# A nanobody against an Actinomycetes crystallin

Target, crystallin from Actinomycetes: MTGRRAATTLWRPTGPTELALVRELDWRAWPPRLPEQPIFYPVLNEDYAVRIARDWNVKHDGAGYVTRFDVDTEFLSRYPVRQAGGRTILELWVPAEELDEFNAHIVGEIQVVHEFP

Starting nanobody, numbered sequentially along its chain: QLQLVETGGGLVKPGGSLRLSCVVSGFTVSDYIWAWVRQAPGKELEWVSTIFQEYGAKYYEDSVRGRFTISTDNAKNTLYLQMSSLKPEDTAVYYCARQESMYPFFDEDSDPWGQGTQVTVSS

Backbone model:
């Protein structure tokens, strides 16, 4: 048997509506993007995801959640890690048309690791 | 060095239109994420709109969706905000900014702001 595949942990802050759709997909996939949402952008910093869920999602969606999921590391190499300015903000930018393929490389389940009422 | 100059504000009646311009120096407008934010008297900064040309993405705060359009002119290295159906609630100083993340957080550690341009919508 060949060796096991490496996985990279990603986080995504989200609101109740998207989380409900993830639940309908058995915690294995992110839902298709709406036409006005051409980019799916998970983050590589749990602390940054917490800030977004607490400060953005609560305000705009009524509640915030931080999710955690693993993706095949070799597959992720196609997406450069984006680091903004003088702050350590680590994001990946996945075009909406590539999300189905991205979902196929998620390892295990998407887990809720923080909730903010 | 990033420099941003906002122009195009003014006094308009409700229902009117304005186009704001933001001339960008030191960086190529097509290579980055840009935003318009605004601040009404005595209020906190409010995110208005974001453009990310590389992905053809435009985002709008709910209160301006359908009334405002963000755009760029790469030859002039300029960002625009076309505003129509203006309401008294749109009265504010408008600023353009380089957005560092897909999430439109702007705080004291962000890139420098311009001086902004005043939009006043008076009934």
């Amino acid at each position: 048997m060949t060796g096991r595949r490496a996985a990279t942990t990603l986080w995504r802050p989200t609101g109740p509506t998207e989380l409900a759709l993830v639940r309908e997909l058995d915690w294995r996939a992110w839902p298709p993007r709406l036409p006005e949402q051409p980019i799916f952008y998970p983050v590589l910093n749990e602390d940054y995801a917490v800030r977004i869920a607490r400060d953005w999602n609560v305000k705009h969606d009524g509640a915030g959640y931080v999710t955690r999921f693993d993706v095949d590391t070799e597959f992720l190499s196609r997406y450069p890690v984006r680091q903004a300015g003088g702050r350590t903000i680590l994001e990946l930018w996945v075009p909406a048309e590539e999300l189905d393929e991205f979902n196929a490389h998620i390892v295990g389940e998407i887990q809720v690791v923080h909730e903010f009422p | 060095q990033l420099q941003l100059v906002e122009t195009g504000g003014g006094l308009v009646k409700p229902g009117g239109s304005l186009r704001l311009s933001c001339v960008v120096s030191g960086f190529t407008v097509s290579d980055y994420i840009w935003a318009w934010v605004r601040q009404a008297p005595g209020k906190e900064l409010e995110w208005v709109s974001t453009i990310f040309q590389e992905y053809g993405a435009k985002y709008y705060e709910d209160s301006v969706r359908g009334r405002f359009t963000i755009s760029t002119d790469n030859a002039k290295n300029t960002l625009y905000l076309q505003m129509s159906s203006l309401k008294p609630e749109d009265t504010a100083v408008y600023y353009c900014a380089r957005q560092e993340s897909m999430y439109p957080f702007f705080d004291e550690d962000s890139d420098p702001w311009g001086q902004g341009t005043q939009v006043t919508v008076s009934s």

All structures and binding changes here are computed rather than measured, and reflect how a model judges each variant's predicted interface.

## CDR2 and the middle of CDR3

Problem: The nanobody's F52 rests on target I39 and W93, and its Y59 on target P38. What does F52I+Y59F do in CDR2?

Solution: It is predicted to weaken binding greatly, so the starting design remains the current lead. No reliable complex emerges. Isoleucine may cover W93 less well than a ring, though the lost tyrosine hydroxyl could also matter.

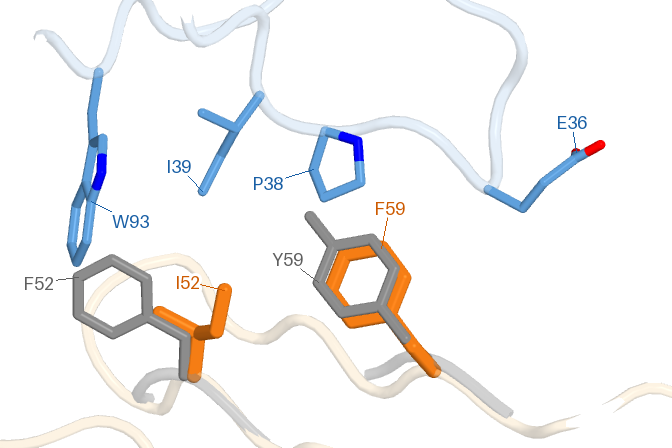
F52I+Y59F near target E36, P38, I39 and W93, with old side chains gray, new ones orange and target residues blue. Here and below, any dashes link polar atoms that lie close in one sampled model; the text goes by what most predictions agree on, which may be fewer bonds.

Problem: In CDR3, P104 touches target W56, and F105 lies against target R51, I52 and W56. How does P104R+F105I fare?

Solution: Predicted binding is far weaker, and the nanobody's placement becomes uncertain. A flexible, charged arginine may be a poor replacement for a proline that shapes the loop against W56.

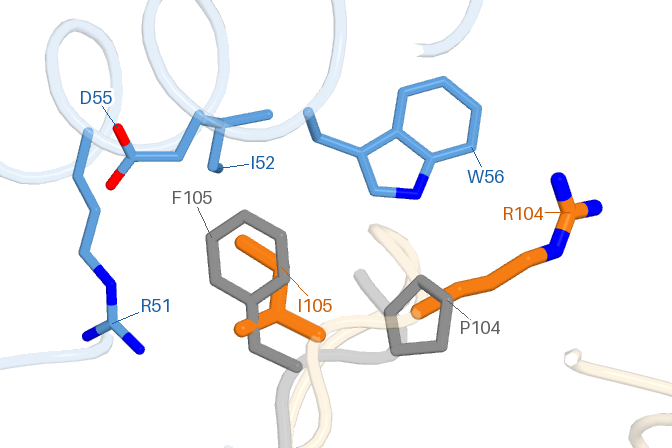
P104R+F105I beside target R51, I52, D55 and W56.

Problem: Binder Y103 sits among target P13, Y41, Y48 and I52 and hydrogen-bonds to the Y41 backbone, while binder P104 meets target W56. What follows from Y103Q+P104Y?

Solution: This variant is predicted to weaken binding sharply, with no dependable bound structure. Glutamine probably cannot fill the tyrosine's niche, and removing the proline may loosen the loop.

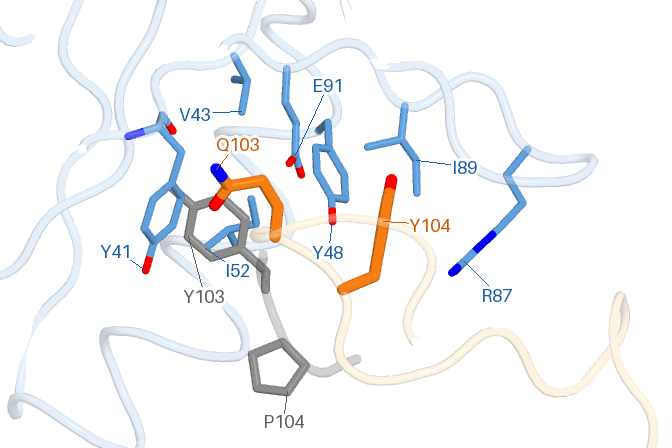
Y103Q+P104Y overlaid on the earlier design's pose, near target Y41, V43, Y48, I52 and E91.

Problem: What if F105A alone removes the binder's ring from target R51, I52 and W56?

Solution: Binding is predicted to weaken. A105 only grazes I52, so lost nonpolar contact is a likely cause. Binder Y103 gains target V43, but binder Y55 leaves target W93, and binder D107 loses its salt bridge to target R51.

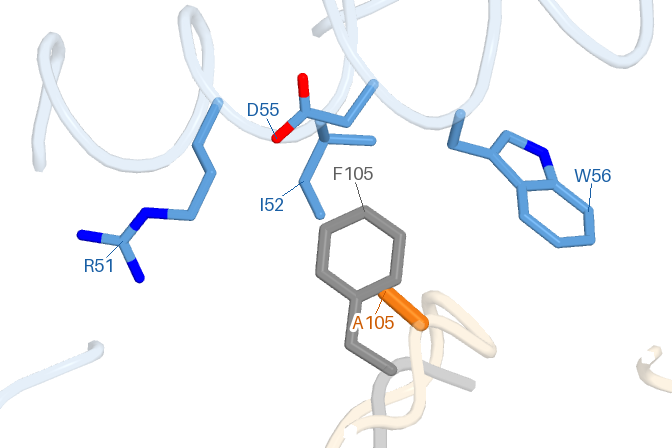
F105A facing target R51, I52, D55 and W56.

Problem: Binder S101 hydrogen-bonds to target Y48 and E91. Its neighbour M102 contacts target I39, Y41 and W93, with a backbone hydrogen bond to E91. What does S101G+M102P do?

Solution: The pair is predicted to weaken binding, and its contacts cannot be assigned. Proline lacks a backbone NH and methionine's reach, so it may sacrifice both the bond to E91 and nonpolar contact.

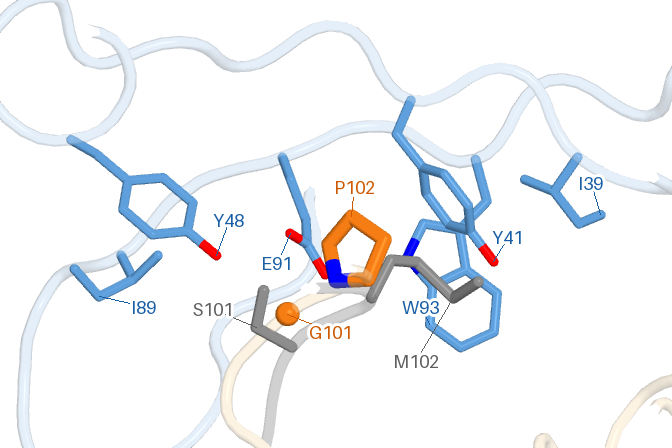
S101G+M102P among target I39, Y41, Y48, E91 and W93.

Problem: In CDR2, Y55 leans on target I39, W93 and P95, and A57 on target P38. How does Y55T+A57G compare with the current lead?

Solution: Modelled binding falls steeply, leaving no trustworthy placement. Both side chains shrink, probably uncovering this nonpolar patch, and glycine may make the loop floppier.

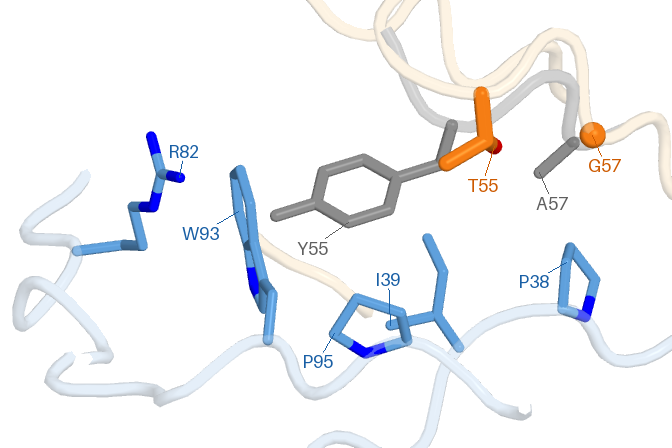
Y55T+A57G overlaid on the earlier design's pose, near target P38, I39, W93 and P95.

## Along CDR3 and around CDR2 position 55

Problem: Binder E100 touches target A84 and forms a salt bridge with target R87, while binder F105 covers target R51, I52 and W56. What comes of E100L+F105I?

Solution: It is predicted to strengthen binding and becomes the current lead. L100 keeps A84 without the salt bridge, I105 keeps I52 and W56, and binder Y55 leaves target W93. Leucine may suit the nonpolar A84 better, though neither substitution is tested alone. Since F105I is tolerated here, P104R looks the likelier cause of the earlier loss.

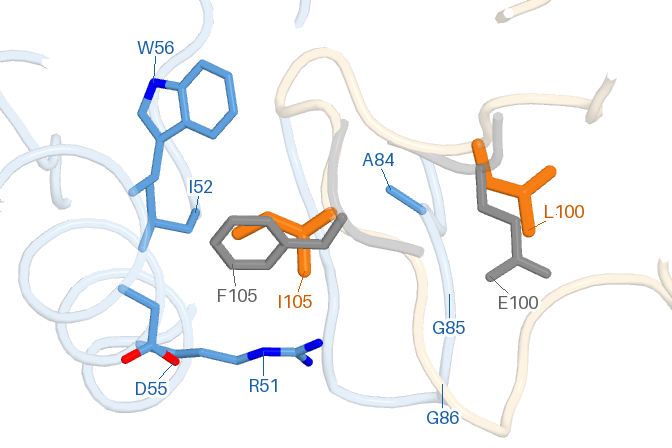
E100L+F105I with target R51, I52, W56, A84 and G85.

Problem: Binder L100 touches target A84, S101 hydrogen-bonds to target Y48 and E91, and D107 pairs with target R51. What does L100V+S101Y+D107S do?

Solution: A large loss of binding is predicted, with no settled arrangement of the chains. Tyrosine may crowd the space that serine occupied, but the shorter valine or the removed charge could contribute.

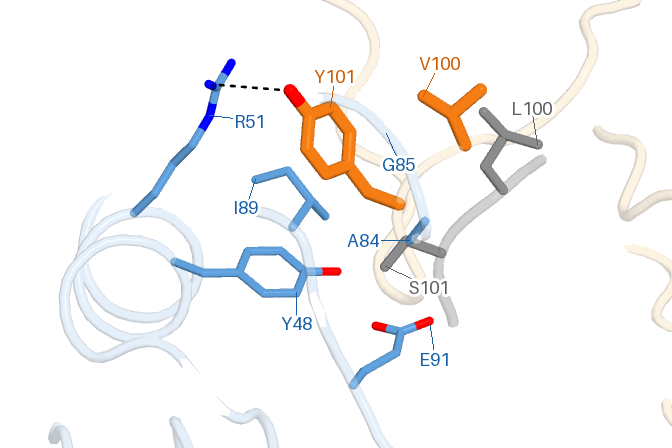
L100V and S101Y near target Y48, A84, I89 and E91.

Problem: Binder Y55 now contacts target P38, I39 and P95, and binder M102 contacts target I39, Y41 and W93. How about Y55V+M102I?

Solution: These substitutions are predicted to weaken binding severely, and no credible complex forms. Nonpolar character alone seems insufficient: side chains that branch near the backbone may lack the reach or shape needed around I39.

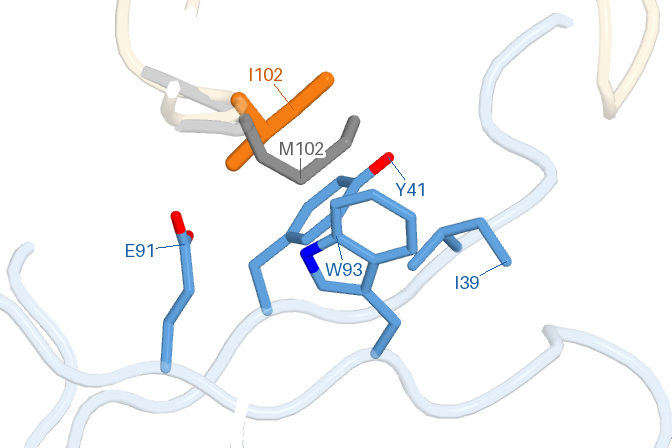
M102I beside target I39, Y41, E91 and W93.

Problem: Binder Y55 lies on target P38, I39 and P95, K58 has no consistent partner, and S101 bonds to target Y48 and E91. What is the effect of Y55F+K58R+S101G?

Solution: Predicted binding strengthens, and all three substitutions join the current lead. F55 contacts target I39, W93 and P95, R58 finds no lasting partner, and G101 only brushes target A84 and E91. Serine's hydrogen bonds appear dispensable. Phenylalanine may suit the nonpolar patch, or glycine may let CDR3 settle, but their effects cannot be separated.

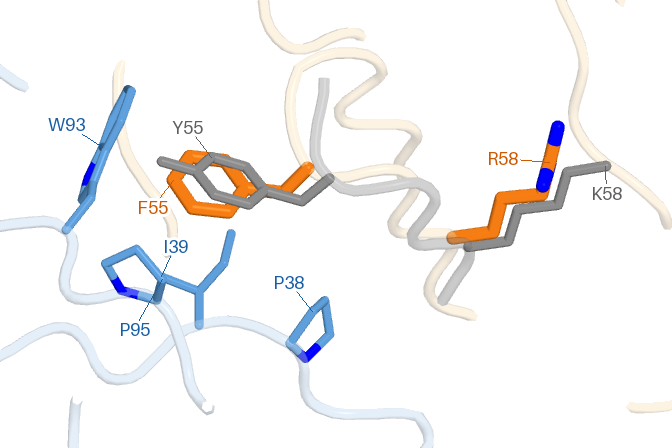
Y55F and K58R with target P38, I39, W93 and P95.

Problem: Binder I105 now rests on target I52 alone, and binder S110 makes no regular contact. What does I105A+S110Y do?

Solution: The variant is predicted to strengthen binding and takes over as the current lead. A105 meets target W56, while Y110 has no stable partner. Binder Y59 gains target Q37, and binder Y103 gains target V43 and Y48. The contrast with F105A suggests that the effect of alanine depends on the surrounding loop, although Y110 may help indirectly.

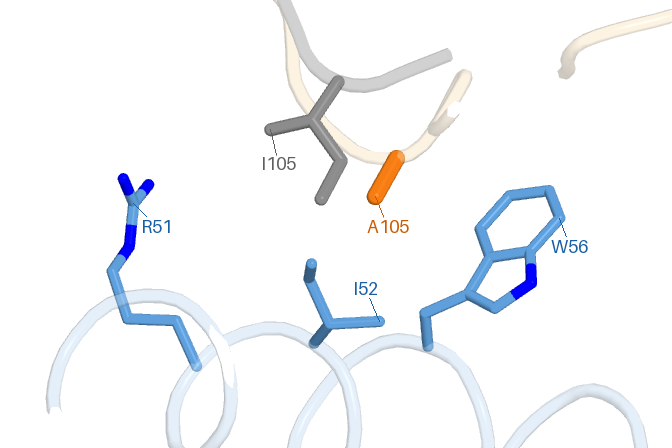
I105A next to target R51, I52 and W56.

## CDR1 and CDR2 near target P38 and W93

Problem: I33 in CDR1 contacts target W93. In CDR2, G56 grazes target P38 and Y59 touches target Q37. What happens with I33P+G56A+Y59S?

Solution: Binding is expected to be much weaker, and the model cannot place the nanobody reliably. Proline and alanine may strain their loops, while serine probably falls short of Q37.

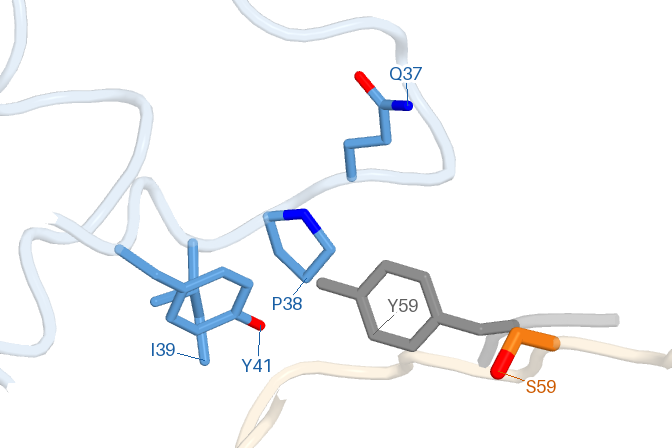
Y59S near target Q37, P38, I39 and Y41.

Problem: With binder G56 skimming target P38 and binder Y59 against target Q37, how does G56L+Y59R fare?

Solution: It is predicted to weaken binding greatly. L56 holds no contact, and R59 merely brushes target Y41. Binder E54 gains a salt bridge to target R82 and binder L100 reaches target G85, but binder Y103 loses target V43 and E91. Replacing the glycine or the ring may shift the whole interface unfavorably.

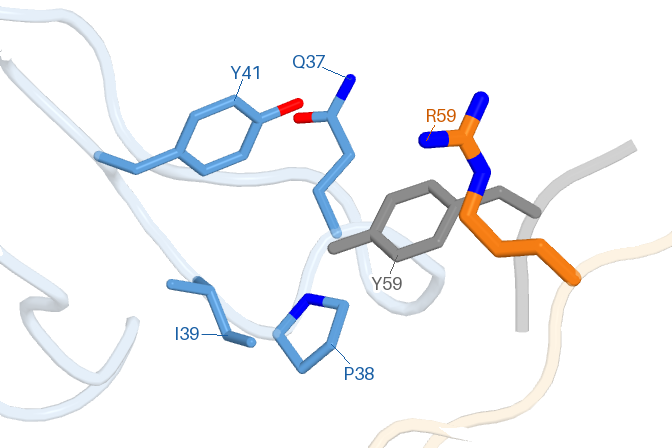
Y59R alongside target Q37, P38, I39 and Y41.

Problem: Binder F52 covers target I39 and W93, and binder Y59 meets target Q37. What does F52R+Y59N bring?

Solution: Computed binding drops sharply, with no clear bound position. A charge is probably costly against I39 and W93, though the loss of the ring at 59 may share the blame.

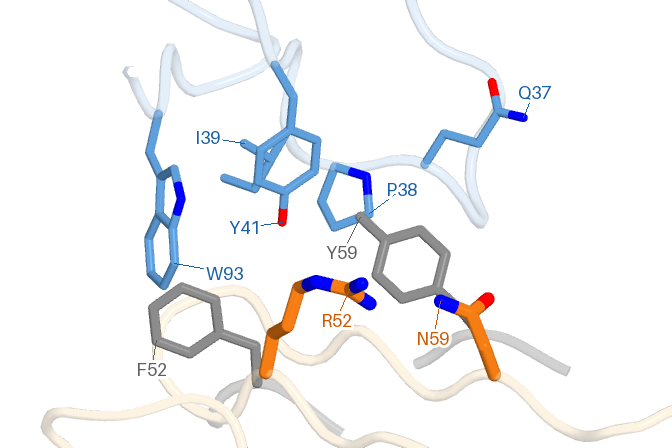
F52R+Y59N with target Q37, P38, I39, Y41 and W93.

## CDR3 near target Y48 and R51, with CDR2

Problem: Binder R58 lightly touches target E36, and binder F106 lies along target R51, I52 and D55. What results from R58T+F106L?

Solution: The prediction is for far weaker binding. T58 has no regular partner, L106 keeps only R51, and binder Y59 leaves target Q37. Binder L100 gains target G85 and binder D109 pairs with R51, but these gains may not offset the reduced coverage of the target helix.

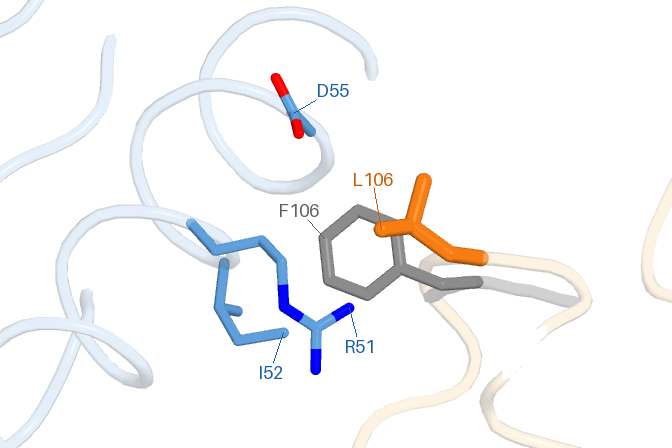
F106L against target R51, I52 and D55.

Problem: Binder L100 sits on target A84, and binder F106 on target R51, I52 and D55. What about L100V+F106Y?

Solution: This pair is predicted to weaken binding severely, leaving the geometry unresolved. The added hydroxyl may not fit against the helix, or valine may serve A84 poorly. L100V appeared in an earlier large loss, also with other substitutions.

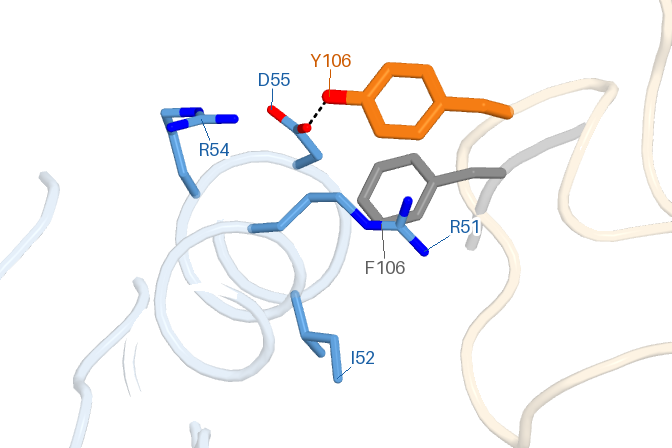
F106Y beside target R51, I52, R54 and D55.

Problem: Binder D109 makes only glancing contact with target Y48 and A84. What does D109N change?

Solution: It is predicted to strengthen binding and enters the current lead. N109 hydrogen-bonds to Y48 and the A84 backbone. Binder F106 gains target Y48, binder F55 trades target W93 for P38, and binder Y59 loses target Q37. Unlike charged aspartate, asparagine's side chain can donate hydrogen bonds and is less costly to bury, which plausibly explains the gain.

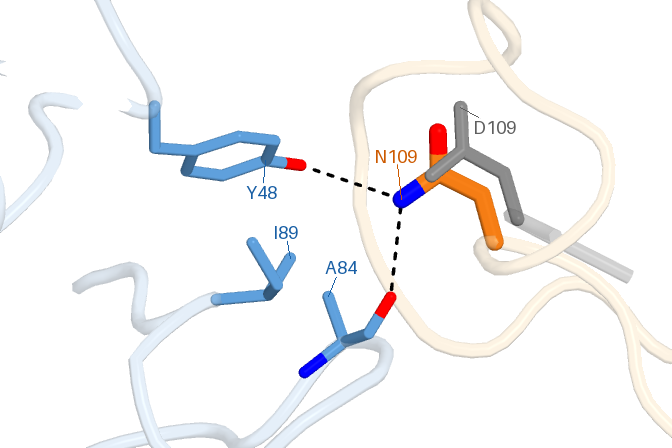
D109N near target Y48, A84 and I89.

Problem: Binder F52 contacts target I39 and W93, while binder N109 bonds to target Y48 and A84. How does F52W+N109V fare?

Solution: Binding is predicted to weaken greatly, so the current lead stands. W52 keeps the same partners, but V109 only skims target Y48, A84 and I89. Binder F55, M102 and Y103 lose target P95, I39 and Y48, respectively. The missing hydrogen bonds probably matter, and the larger ring may displace its neighbours.

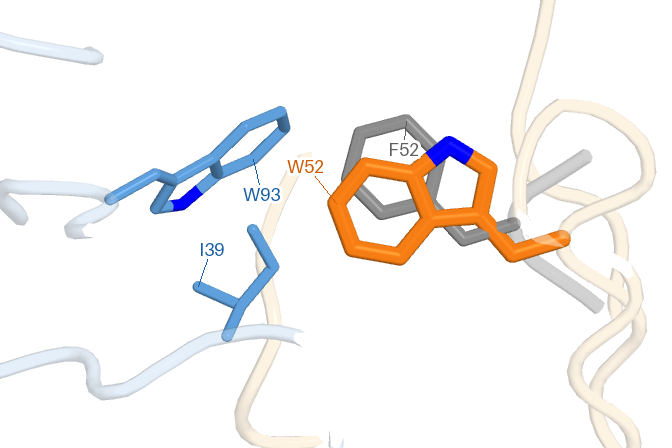
F52W against target I39 and W93.

## The interface as a whole

The best design carries Y55F+K58R+E100L+S101G+F105A+D109N+S110Y. Its interface is modelled with confidence, and it is predicted to bind far more strongly than the starting nanobody.

Its sequence: QLQLVETGGGLVKPGGSLRLSCVVSGFTVSDYIWAWVRQAPGKELEWVSTIFQEFGARYYEDSVRGRFTISTDNAKNTLYLQMSSLKPEDTAVYYCARQLGMYPAFDENYDPWGQGTQVTVSS

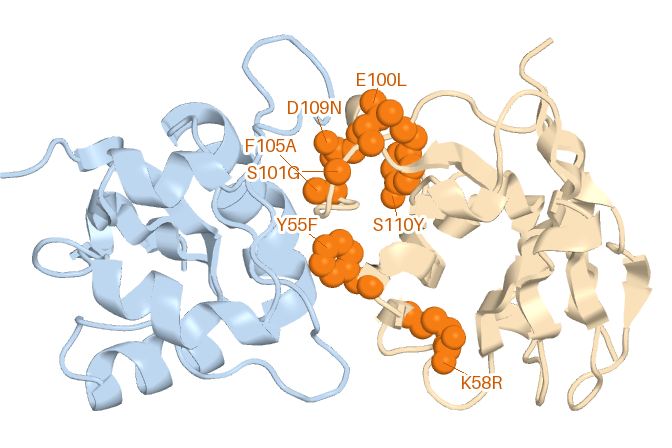
The whole final complex, with the target pale blue, the binder pale orange and side chains that differ from the start as orange spheres.

The predictions favor a nonpolar cover over target P38, I39, W93 and P95, supplied by binder I33, F52, F55, A57 and M102. Phenylalanine suits positions 52 and 55, and the long, flexible methionine suits 102. Beside it, binder Y103 offers both a broad ring and a hydrogen bond to the target's Y41 backbone.

Along the target helix, they favor phenylalanine at binder 106, with binder W47, P104 and A105 around target W56, and binder E108 pairing with target R51. Near target A84, they favor leucine at 100 and a neutral amide at 109, the only gain traced to a single substitution. Small residues fit at 101 and 105, although alanine at 105 is favored only alongside other changes.

The predictions argue against arginine at binder 52 or 104, proline at 33 or 102, bulk at 56 or 101, valine at 100 or 109, and removal of the rings at 55, 59 or 103. Even related aromatics at 52 and 106 fare poorly. These cautions come from combined substitutions, so each is less certain for any single position.